Editing a nanobody against a Bacteroidota acylphosphatase

The starting design was a 113-residue nanobody set against a helix and a neighbouring strand of an acylphosphatase from Bacteroidota. Every structure and binding outcome here was computed, and none was measured.

Target: MNSLTRAGITVSGRVQGVGFRMWVKHQARSLDLSGFVRNCPDGSVYVEAEGGKEHVMQLISLCSTGPERSQVVDISYSFMPPTGTPEFIIR

Starting nanobody: QVQLQESGGGLVQPGGSLRLSCAASGTDSLSEFMGWYRQAPGKERELVASITEDGFASYAESVEGRFTISRDNVKNTLYLQMNSLKPEDTAMYYCRDFDRKSWGQGTQVTVSS

Predicted structure:
Amino acid sequence: MNSLTRAGITVSGRVQGVGFRMWVKHQARSLDLSGFVRNCPDGSVYVEAEGGKEHVMQLISLCSTGPERSQVVDISYSFMPPTGTPEFIIR
Amino acid sequence: QVQLQESGGGLVQPGGSLRLSCAASGTDSLSEFMGWYRQAPGKERELVASITEDGFASYAESVEGRFTISRDNVKNTLYLQMNSLKPEDTAMYYCRDFDRKSWGQGTQVTVSS
Repeated sequence: MNSLTRAGITVSGRVQGVGFRMWVKHQARSLDLSGFVRNCPDGSVYVEAEGGKEHVMQLISLCSTGPERSQVVDISYSFMPPTGTPEFIIR
Repeated sequence: QVQLQESGGGLVQPGGSLRLSCAASGTDSLSEFMGWYRQAPGKERELVASITEDGFASYAESVEGRFTISRDNVKNTLYLQMNSLKPEDTAMYYCRDFDRKSWGQGTQVTVSS
């Protein structure tokens, strides 16, 4: 019953310099998810999140609208094999 | 191949309400993650609401408290209830099936005084 789901998530729009990464860390930890979030050179934000599938999907939904100062233009995701990562960090 | 068709748009006065529908055909079910986008003239398309298969919904700040996304998994239909409409909500509204990477044709919402 302890199956893990891991997703890679890409969010584009006005998403850097608006507190997006710290906000994602907060959301992921409150959902008991591990993984990481980072800024990408093309201006997007990339997230990997791992945990229960329901909580992974909830994080994807939260990222689709983002924090107050952001404006999300597009979001995409794909599932990948879990790694057993214990923490959620900002990279 | 899945086909998405939006309906329910129209002309409404500020403060009015509209309910958009998105019917899916060519599939037995809506995907796990669905959403509504909008595009105003001269602007990029923006995501306004999303919903997971189990009903977890998120909203853009500009519409939170006024719009409600929902889904009917029996009818394979996605909805957007829009209340307290403002001129700023004027846009073409599109249904998005994220897993299948499909878009609808769009339905126009016009809010004018």

Numbering is sequential along each chain, with no antibody scheme. CDR2 lay along the target helix, from Glu54 to Thr65, while CDR1 reached both the helix and target Tyr77. CDR3 and the framework met the strand, from target Gln71 to Tyr77. Each mutant was built from the best design so far, the incumbent, and compared with it.

1. The first mutant had asparagine in place of Ser50, aspartate in place of Thr52 and leucine in place of Phe56, all in CDR2. Ser50 had hydrogen-bonded to target Ser61 and Ser64, Thr52 had touched target Met57, and Phe56 had covered target Gln58, Ser61 and Leu62. The prediction flagged a large affinity loss. No reliable pose emerged, so the blame could not be divided.

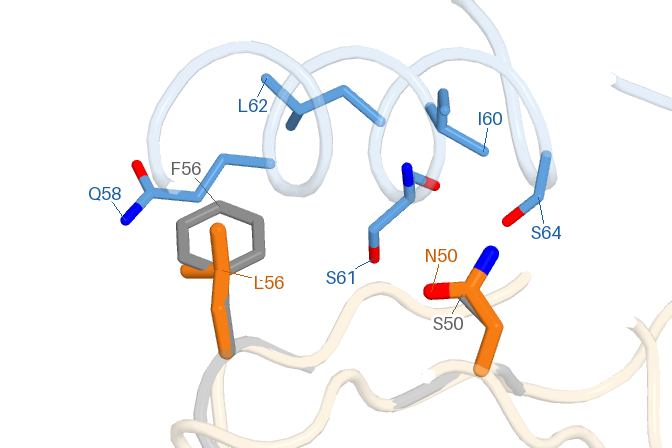
Leucine in place of Phe56 and asparagine in place of Ser50, overlaid on the earlier pose near target Gln58, Ser61 and Ser64, with old side chains gray, new ones orange and target residues blue. Here and below, any dashes link polar atoms that lie close in one sampled model; the text goes by what most predictions agree on, which may be fewer bonds.

2. Next came leucine in place of Phe33 in CDR1 and glutamate in place of Asp54 in CDR2. Phe33 had rested against target Met57, Ile60, Ser61, Ser64 and Tyr77, and Asp54 had sat near the like-charged target Glu54. This mutant's predicted binding was stronger than the incumbent's, and both edits were kept. Leu33 touched target Ser61 and Tyr77, the new glutamate packed against target Glu54, and binder Leu47 and Ser50 gained hydrogen bonds to the backbones of target Val72 and Ser61, respectively. A smaller residue 33 may have let the binder settle better, though neither edit was isolated.

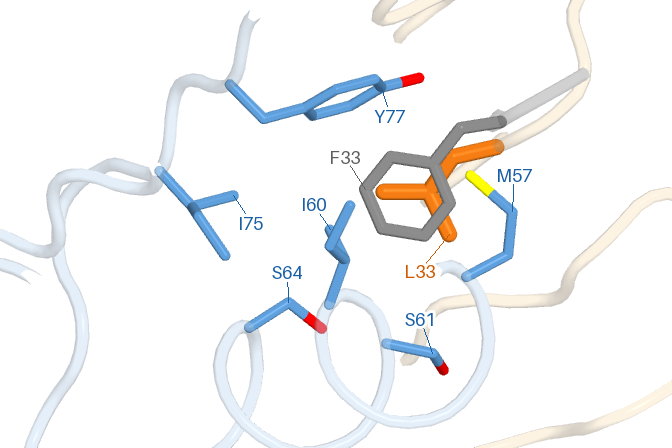
Leucine in place of Phe33, among target Met57, Ile60, Ser61 and Tyr77.

3. Asparagine went in place of both Ser58 in CDR2 and Arg96 in CDR3. Ser58 had hydrogen-bonded to target Ser61 and the backbone of target Leu62, also touching target Thr65, while Arg96 had formed a salt bridge with target Asp74. Modelled binding was greatly diminished by the pair. There was no dependable pose, but crowding at the helix and losing the salt bridge were both plausible causes.

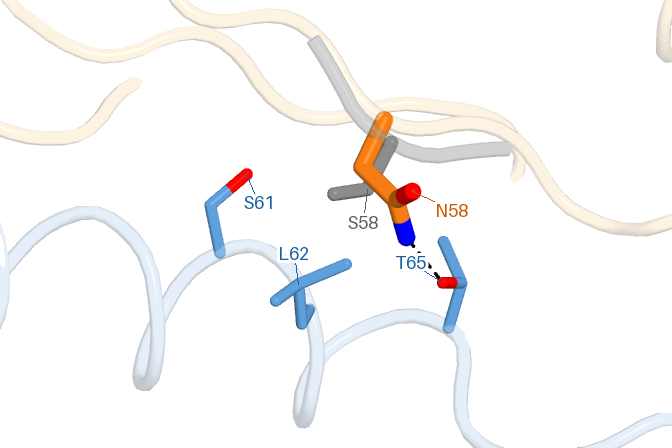
Asparagine in place of Ser58, beside target Ser61, Leu62 and Thr65.

4. Proline went in place of Ser50, the hydrogen-bond partner of target Ser61 and Ser64. Once it was in the sequence, expected affinity was far lower. The binder could not be placed with confidence. Proline lacks both a hydroxyl and a backbone NH, so it probably cost those bonds and may have distorted the binder's own strand.

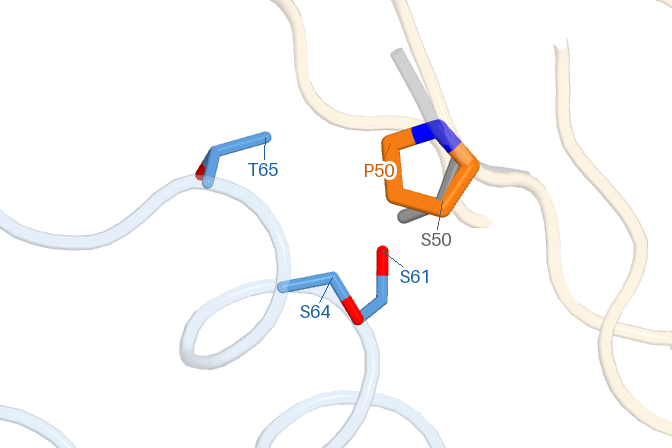
Proline in place of Ser50, facing target Ser61, Ser64 and Thr65.

5. This mutant combined glutamine in place of Glu32, lysine in place of Leu33 and leucine in place of Phe56. Glu32, in CDR1, had made a salt bridge with target Lys53, Leu33 had touched target Ser61 and Tyr77, and Phe56 had covered target Gln58, Ser61 and Leu62. A steep drop in predicted affinity was flagged. No trustworthy complex resulted. Removing an acid and adding a base near target Lys53 looked unfavorable, although losing the ring could also have mattered.

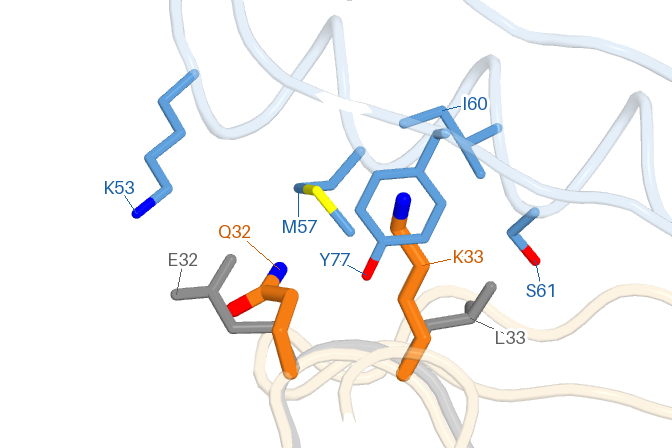
Lysine in place of Leu33 and glutamine in place of Glu32, overlaid on the earlier pose near target Lys53, Met57 and Tyr77.

6. Alanine went in place of Ser58, which had hydrogen-bonded to target Ser61 and Leu62 and touched target Thr65. The alanine mutant was computed to bind more strongly than the incumbent, and replaced it. Ala58 packed against target Ser61 and Leu62, while binder Arg45 gained packing and a hydrogen bond to the backbone at target Val73. Burying a hydroxyl means stripping away its water, so the serine's bonds may not have repaid that cost.

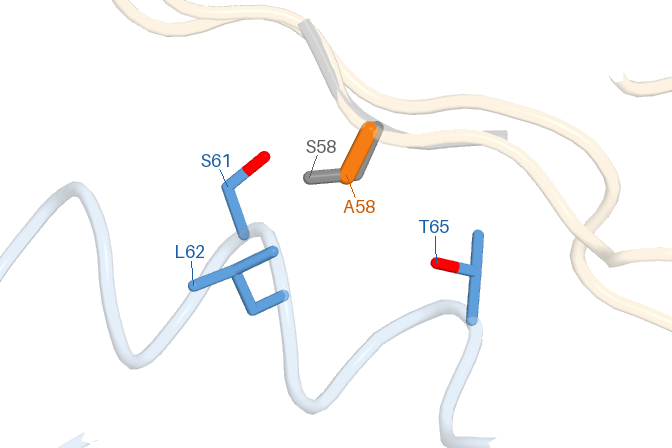
Alanine in place of Ser58, beside target Ser61, Leu62 and Thr65.

7. CDR3 received methionine in place of Phe98, which had leaned on target Ile75, and asparagine in place of Asp99, which had hydrogen-bonded to target Tyr77. Predicted binding was diminished by these edits. Met98 only grazed target Ser64, Ile75 and Tyr77, and Asn99 touched target Tyr77 without the bond. Binder Leu33 picked up target Ile60, but binder Arg45 and Glu46 lost target Val73 and Gln71. A flexible methionine may have been a poor substitute for a flat ring.

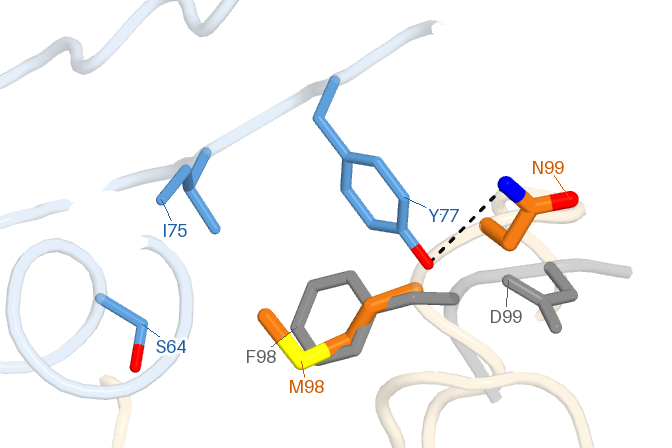
Methionine in place of Phe98 and asparagine in place of Asp99, near target Ser64, Ile75 and Tyr77.

8. Asparagine went in place of Ala58, which had sat against target Ser61 and Leu62. With that edit in, computed affinity was much lower. Asn58 touched target Leu62 and hydrogen-bonded to target Thr65, yet binder Arg45 and Glu46 let go of target Val73 and Gln71. The larger side chain probably shifted the binder enough to loosen the framework's hold.

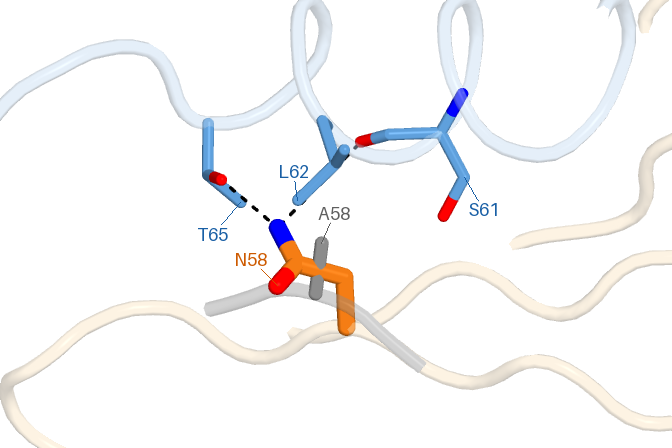
Asparagine in place of Ala58, with target Ser61, Leu62 and Thr65.

9. Phenylalanine in place of Leu33 restored the starting residue where leucine had touched target Ser61 and Tyr77. The flag was for a large predicted loss of affinity. The ring kept those neighbours and added target Ile60, but binder Arg45 and Glu46 again lost their strand contacts. This suggested that bulk here disturbed the overall seating, and that leucine had contributed in mutant 2.

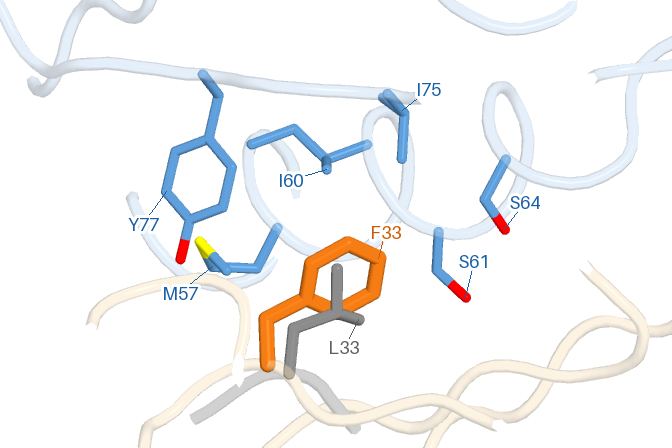
Phenylalanine in place of Leu33, among target Ile60, Ser61 and Tyr77.

10. This mutant carried isoleucine in place of Leu33, glutamine in place of Ser50 and serine in place of Phe56. All three old residues had met target Ser61, with Ser50 also bonding to target Ser64 and Phe56 covering target Gln58 and Leu62. Its modelled binding was far weaker than the incumbent's. No convincing pose was found. Glutamine may have been too long, and serine too small to cover the helix.

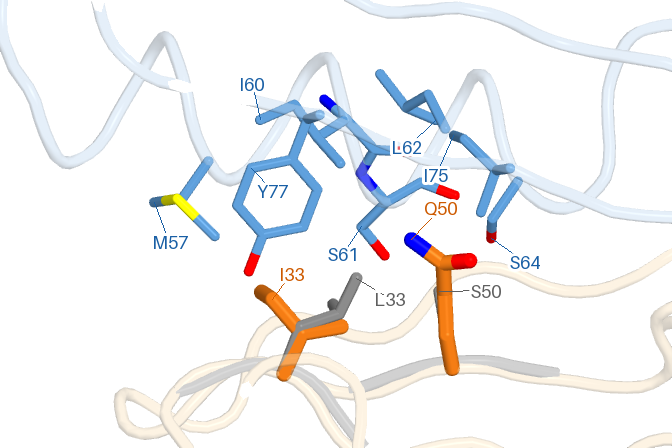
Isoleucine in place of Leu33 and glutamine in place of Ser50, overlaid on the earlier pose near target Ser61, Ser64 and Tyr77.

11. Tyrosine in place of Phe98 added a hydroxyl to the ring that had leaned on target Ile75. Expected binding was sharply diminished by it. Tyr98 still touched that isoleucine, but binder Glu44 and Arg45 lost target Val73. The hydroxyl may have been awkward to accommodate, though the local contacts did not explain so large an effect.

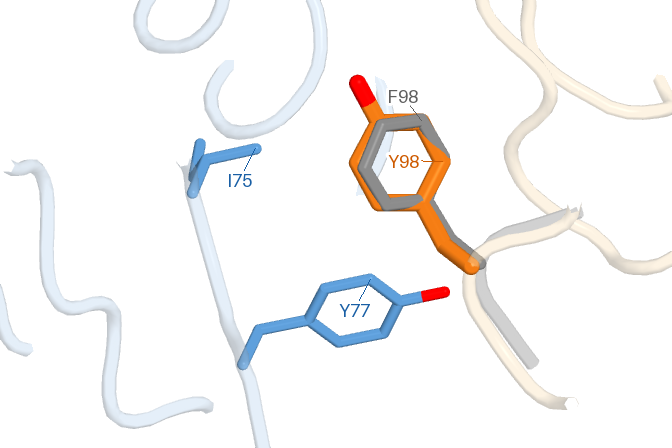
Tyrosine in place of Phe98, beside target Ile75 and Tyr77.

12. Valine in place of Leu33, alanine in place of Ser50 and phenylalanine in place of Tyr59 came together. Leu33 had touched target Ser61 and Tyr77, Ser50 had bonded to target Ser61 and Ser64, and the backbone of CDR2's Tyr59 had bonded to target Thr65. Once these were in, predicted affinity was far lower. The pose was uncertain, leaving the missing Ser50 hydroxyl a reasonable but unproven suspect.

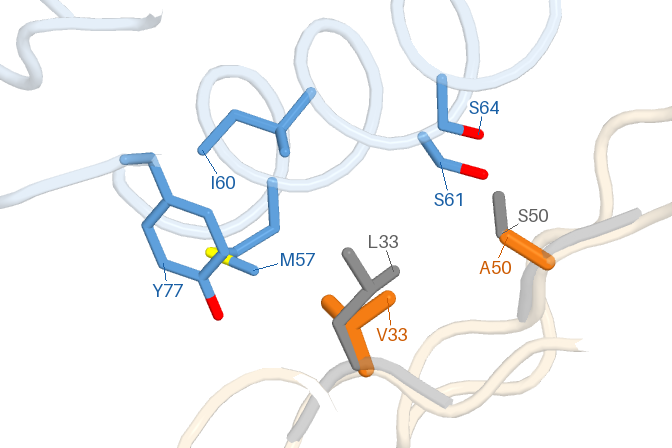
Valine in place of Leu33 and alanine in place of Ser50, overlaid on the earlier pose near target Ser61, Ser64 and Tyr77.

13. The edits were aspartate in place of Ser50, lysine in place of Tyr59 and tyrosine in place of Phe98. The old residues had engaged target Ser61 and Ser64, target Thr65, and target Ile75, respectively. The computation flagged a major affinity loss. No credible pose remained. Tyr98 had already been costly alone, and burying a charge at binder position 50 may have added to the damage.

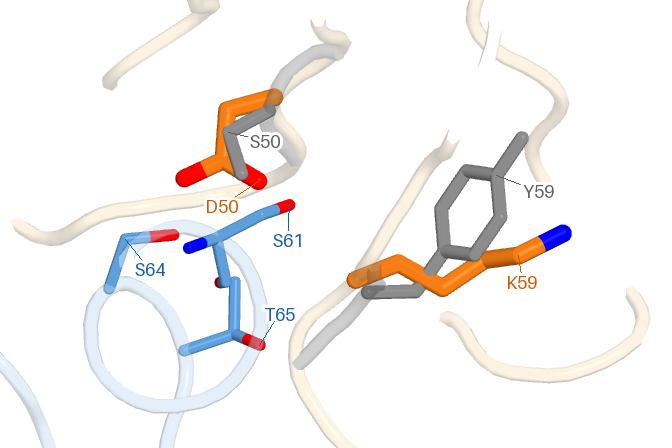
Aspartate in place of Ser50 and lysine in place of Tyr59, overlaid on the earlier pose near target Ser61, Ser64 and Thr65.

14. Serine went in place of Leu30 in CDR1, with glutamate in place of Asp99 and glutamine in place of Lys101 in CDR3. Only Asp99 had held a steady contact, its hydrogen bond to target Tyr77. This mutant's predicted binding was far stronger than the incumbent's, and all three edits were kept. Glu99 merely brushed target Tyr77, while binder Glu32 gained a hydrogen bond to it and packed against target Phe79. Binder Ala58 lost target Ser61, and Ser30 and Gln101 made no lasting contact. Handing the tyrosine over to Glu32 may have helped, as might changes in loop shape, but no single edit could be credited.

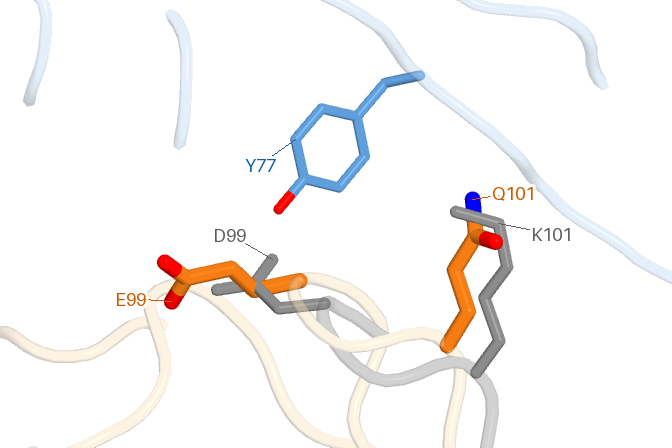
Glutamate in place of Asp99 and glutamine in place of Lys101, with target Tyr77.

15. CDR2 took leucine in place of Thr52, which had touched target Met57, and aspartate in place of binder Glu54, which had lain against target Glu54 despite their like charges. Computed binding was heavily diminished. Leu52 still touched target Met57 and Asp54 formed a salt bridge with target Lys53, but binder Glu46 lost target Gln71, and binder Leu47 lost its packing against target Val72 and Ile75. Either edit may have tilted the binder away from the strand.

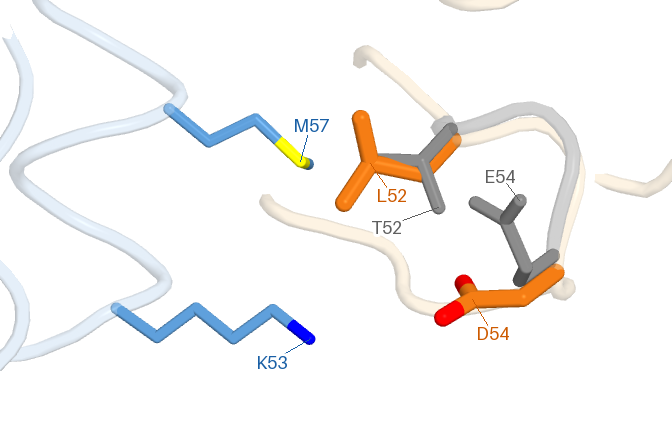
Leucine in place of Thr52 and aspartate in place of binder Glu54, near target Lys53 and Met57, with the old binder overlaid on the new pose.

16. Glycine went in place of Ser50, the partner of target Ser61 and Ser64, and threonine in place of Tyr59, whose backbone had bonded to target Thr65. With both in the sequence, expected affinity was lower. Gly50 made a backbone hydrogen bond to target Ser61 but none to target Ser64, and Thr59 scarcely reached target Thr65. Binder Leu33 gained packing against target Tyr77, while binder Phe56 lost target Ser61. Thinner hydrogen bonding along the helix was the likely cause.

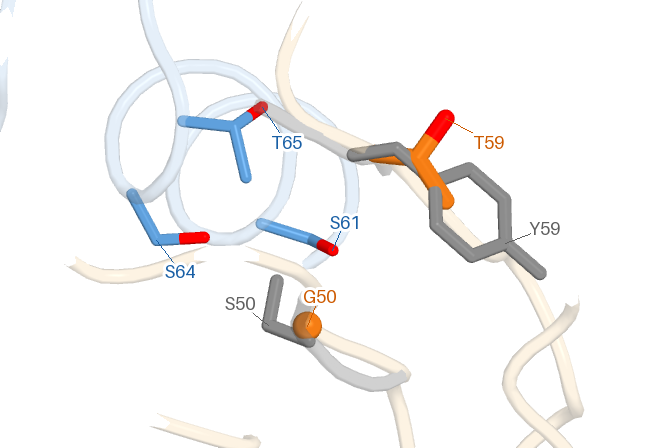
Glycine in place of Ser50 and threonine in place of Tyr59, near target Ser61, Ser64 and Thr65.

The best design overall was mutant 14, which carried Ser30, Leu33, Glu54, Ala58, Glu99 and Gln101. It had a confidently modelled interface and was predicted to bind far better than the start.

Final nanobody: QVQLQESGGGLVQPGGSLRLSCAASGTDSSSELMGWYRQAPGKERELVASITEEGFAAYAESVEGRFTISRDNVKNTLYLQMNSLKPEDTAMYYCRDFERQSWGQGTQVTVSS

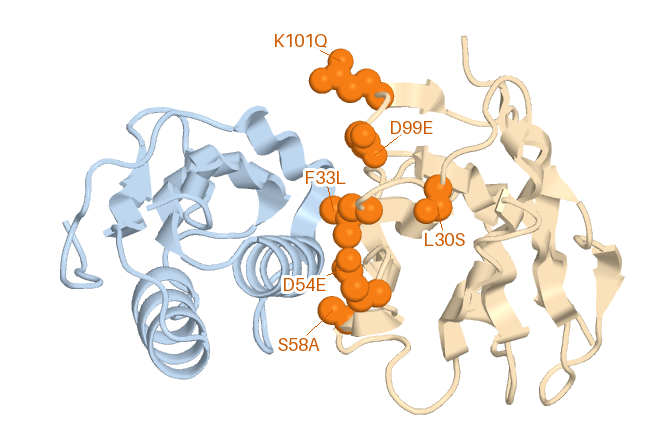
The whole final complex, with the target pale blue, the binder pale orange and side chains that differ from the start as orange spheres.

Along the target helix, the predictions favored compact side chains. Binder Ser50 bonded to target Ser61 and Ser64, and every mutant replacing it fared worse, although only proline was tried alone. Alanine beat serine and asparagine at binder position 58, and leucine beat phenylalanine at 33. Binder Thr52 on target Met57, Phe56 over target Gln58 and Leu62, and the Tyr59 backbone on target Thr65 completed this face, but were only ever edited in combination.

Along the strand, the predictions favored a plain phenylalanine at binder position 98 against target Ile75, with binder Glu32 linking target Tyr77 and Phe79 to Lys53 on the helix. The framework shared the work, with Tyr37 on target Asp74, Glu44 on target Val73, Glu46 on target Gln71 and Leu47 on target Val72. The edits they disfavored included extra bulk at binder positions 33 and 58, proline at 50 and a ring hydroxyl at 98, along with those that gained a hydrogen bond or salt bridge while loosening the framework from the strand.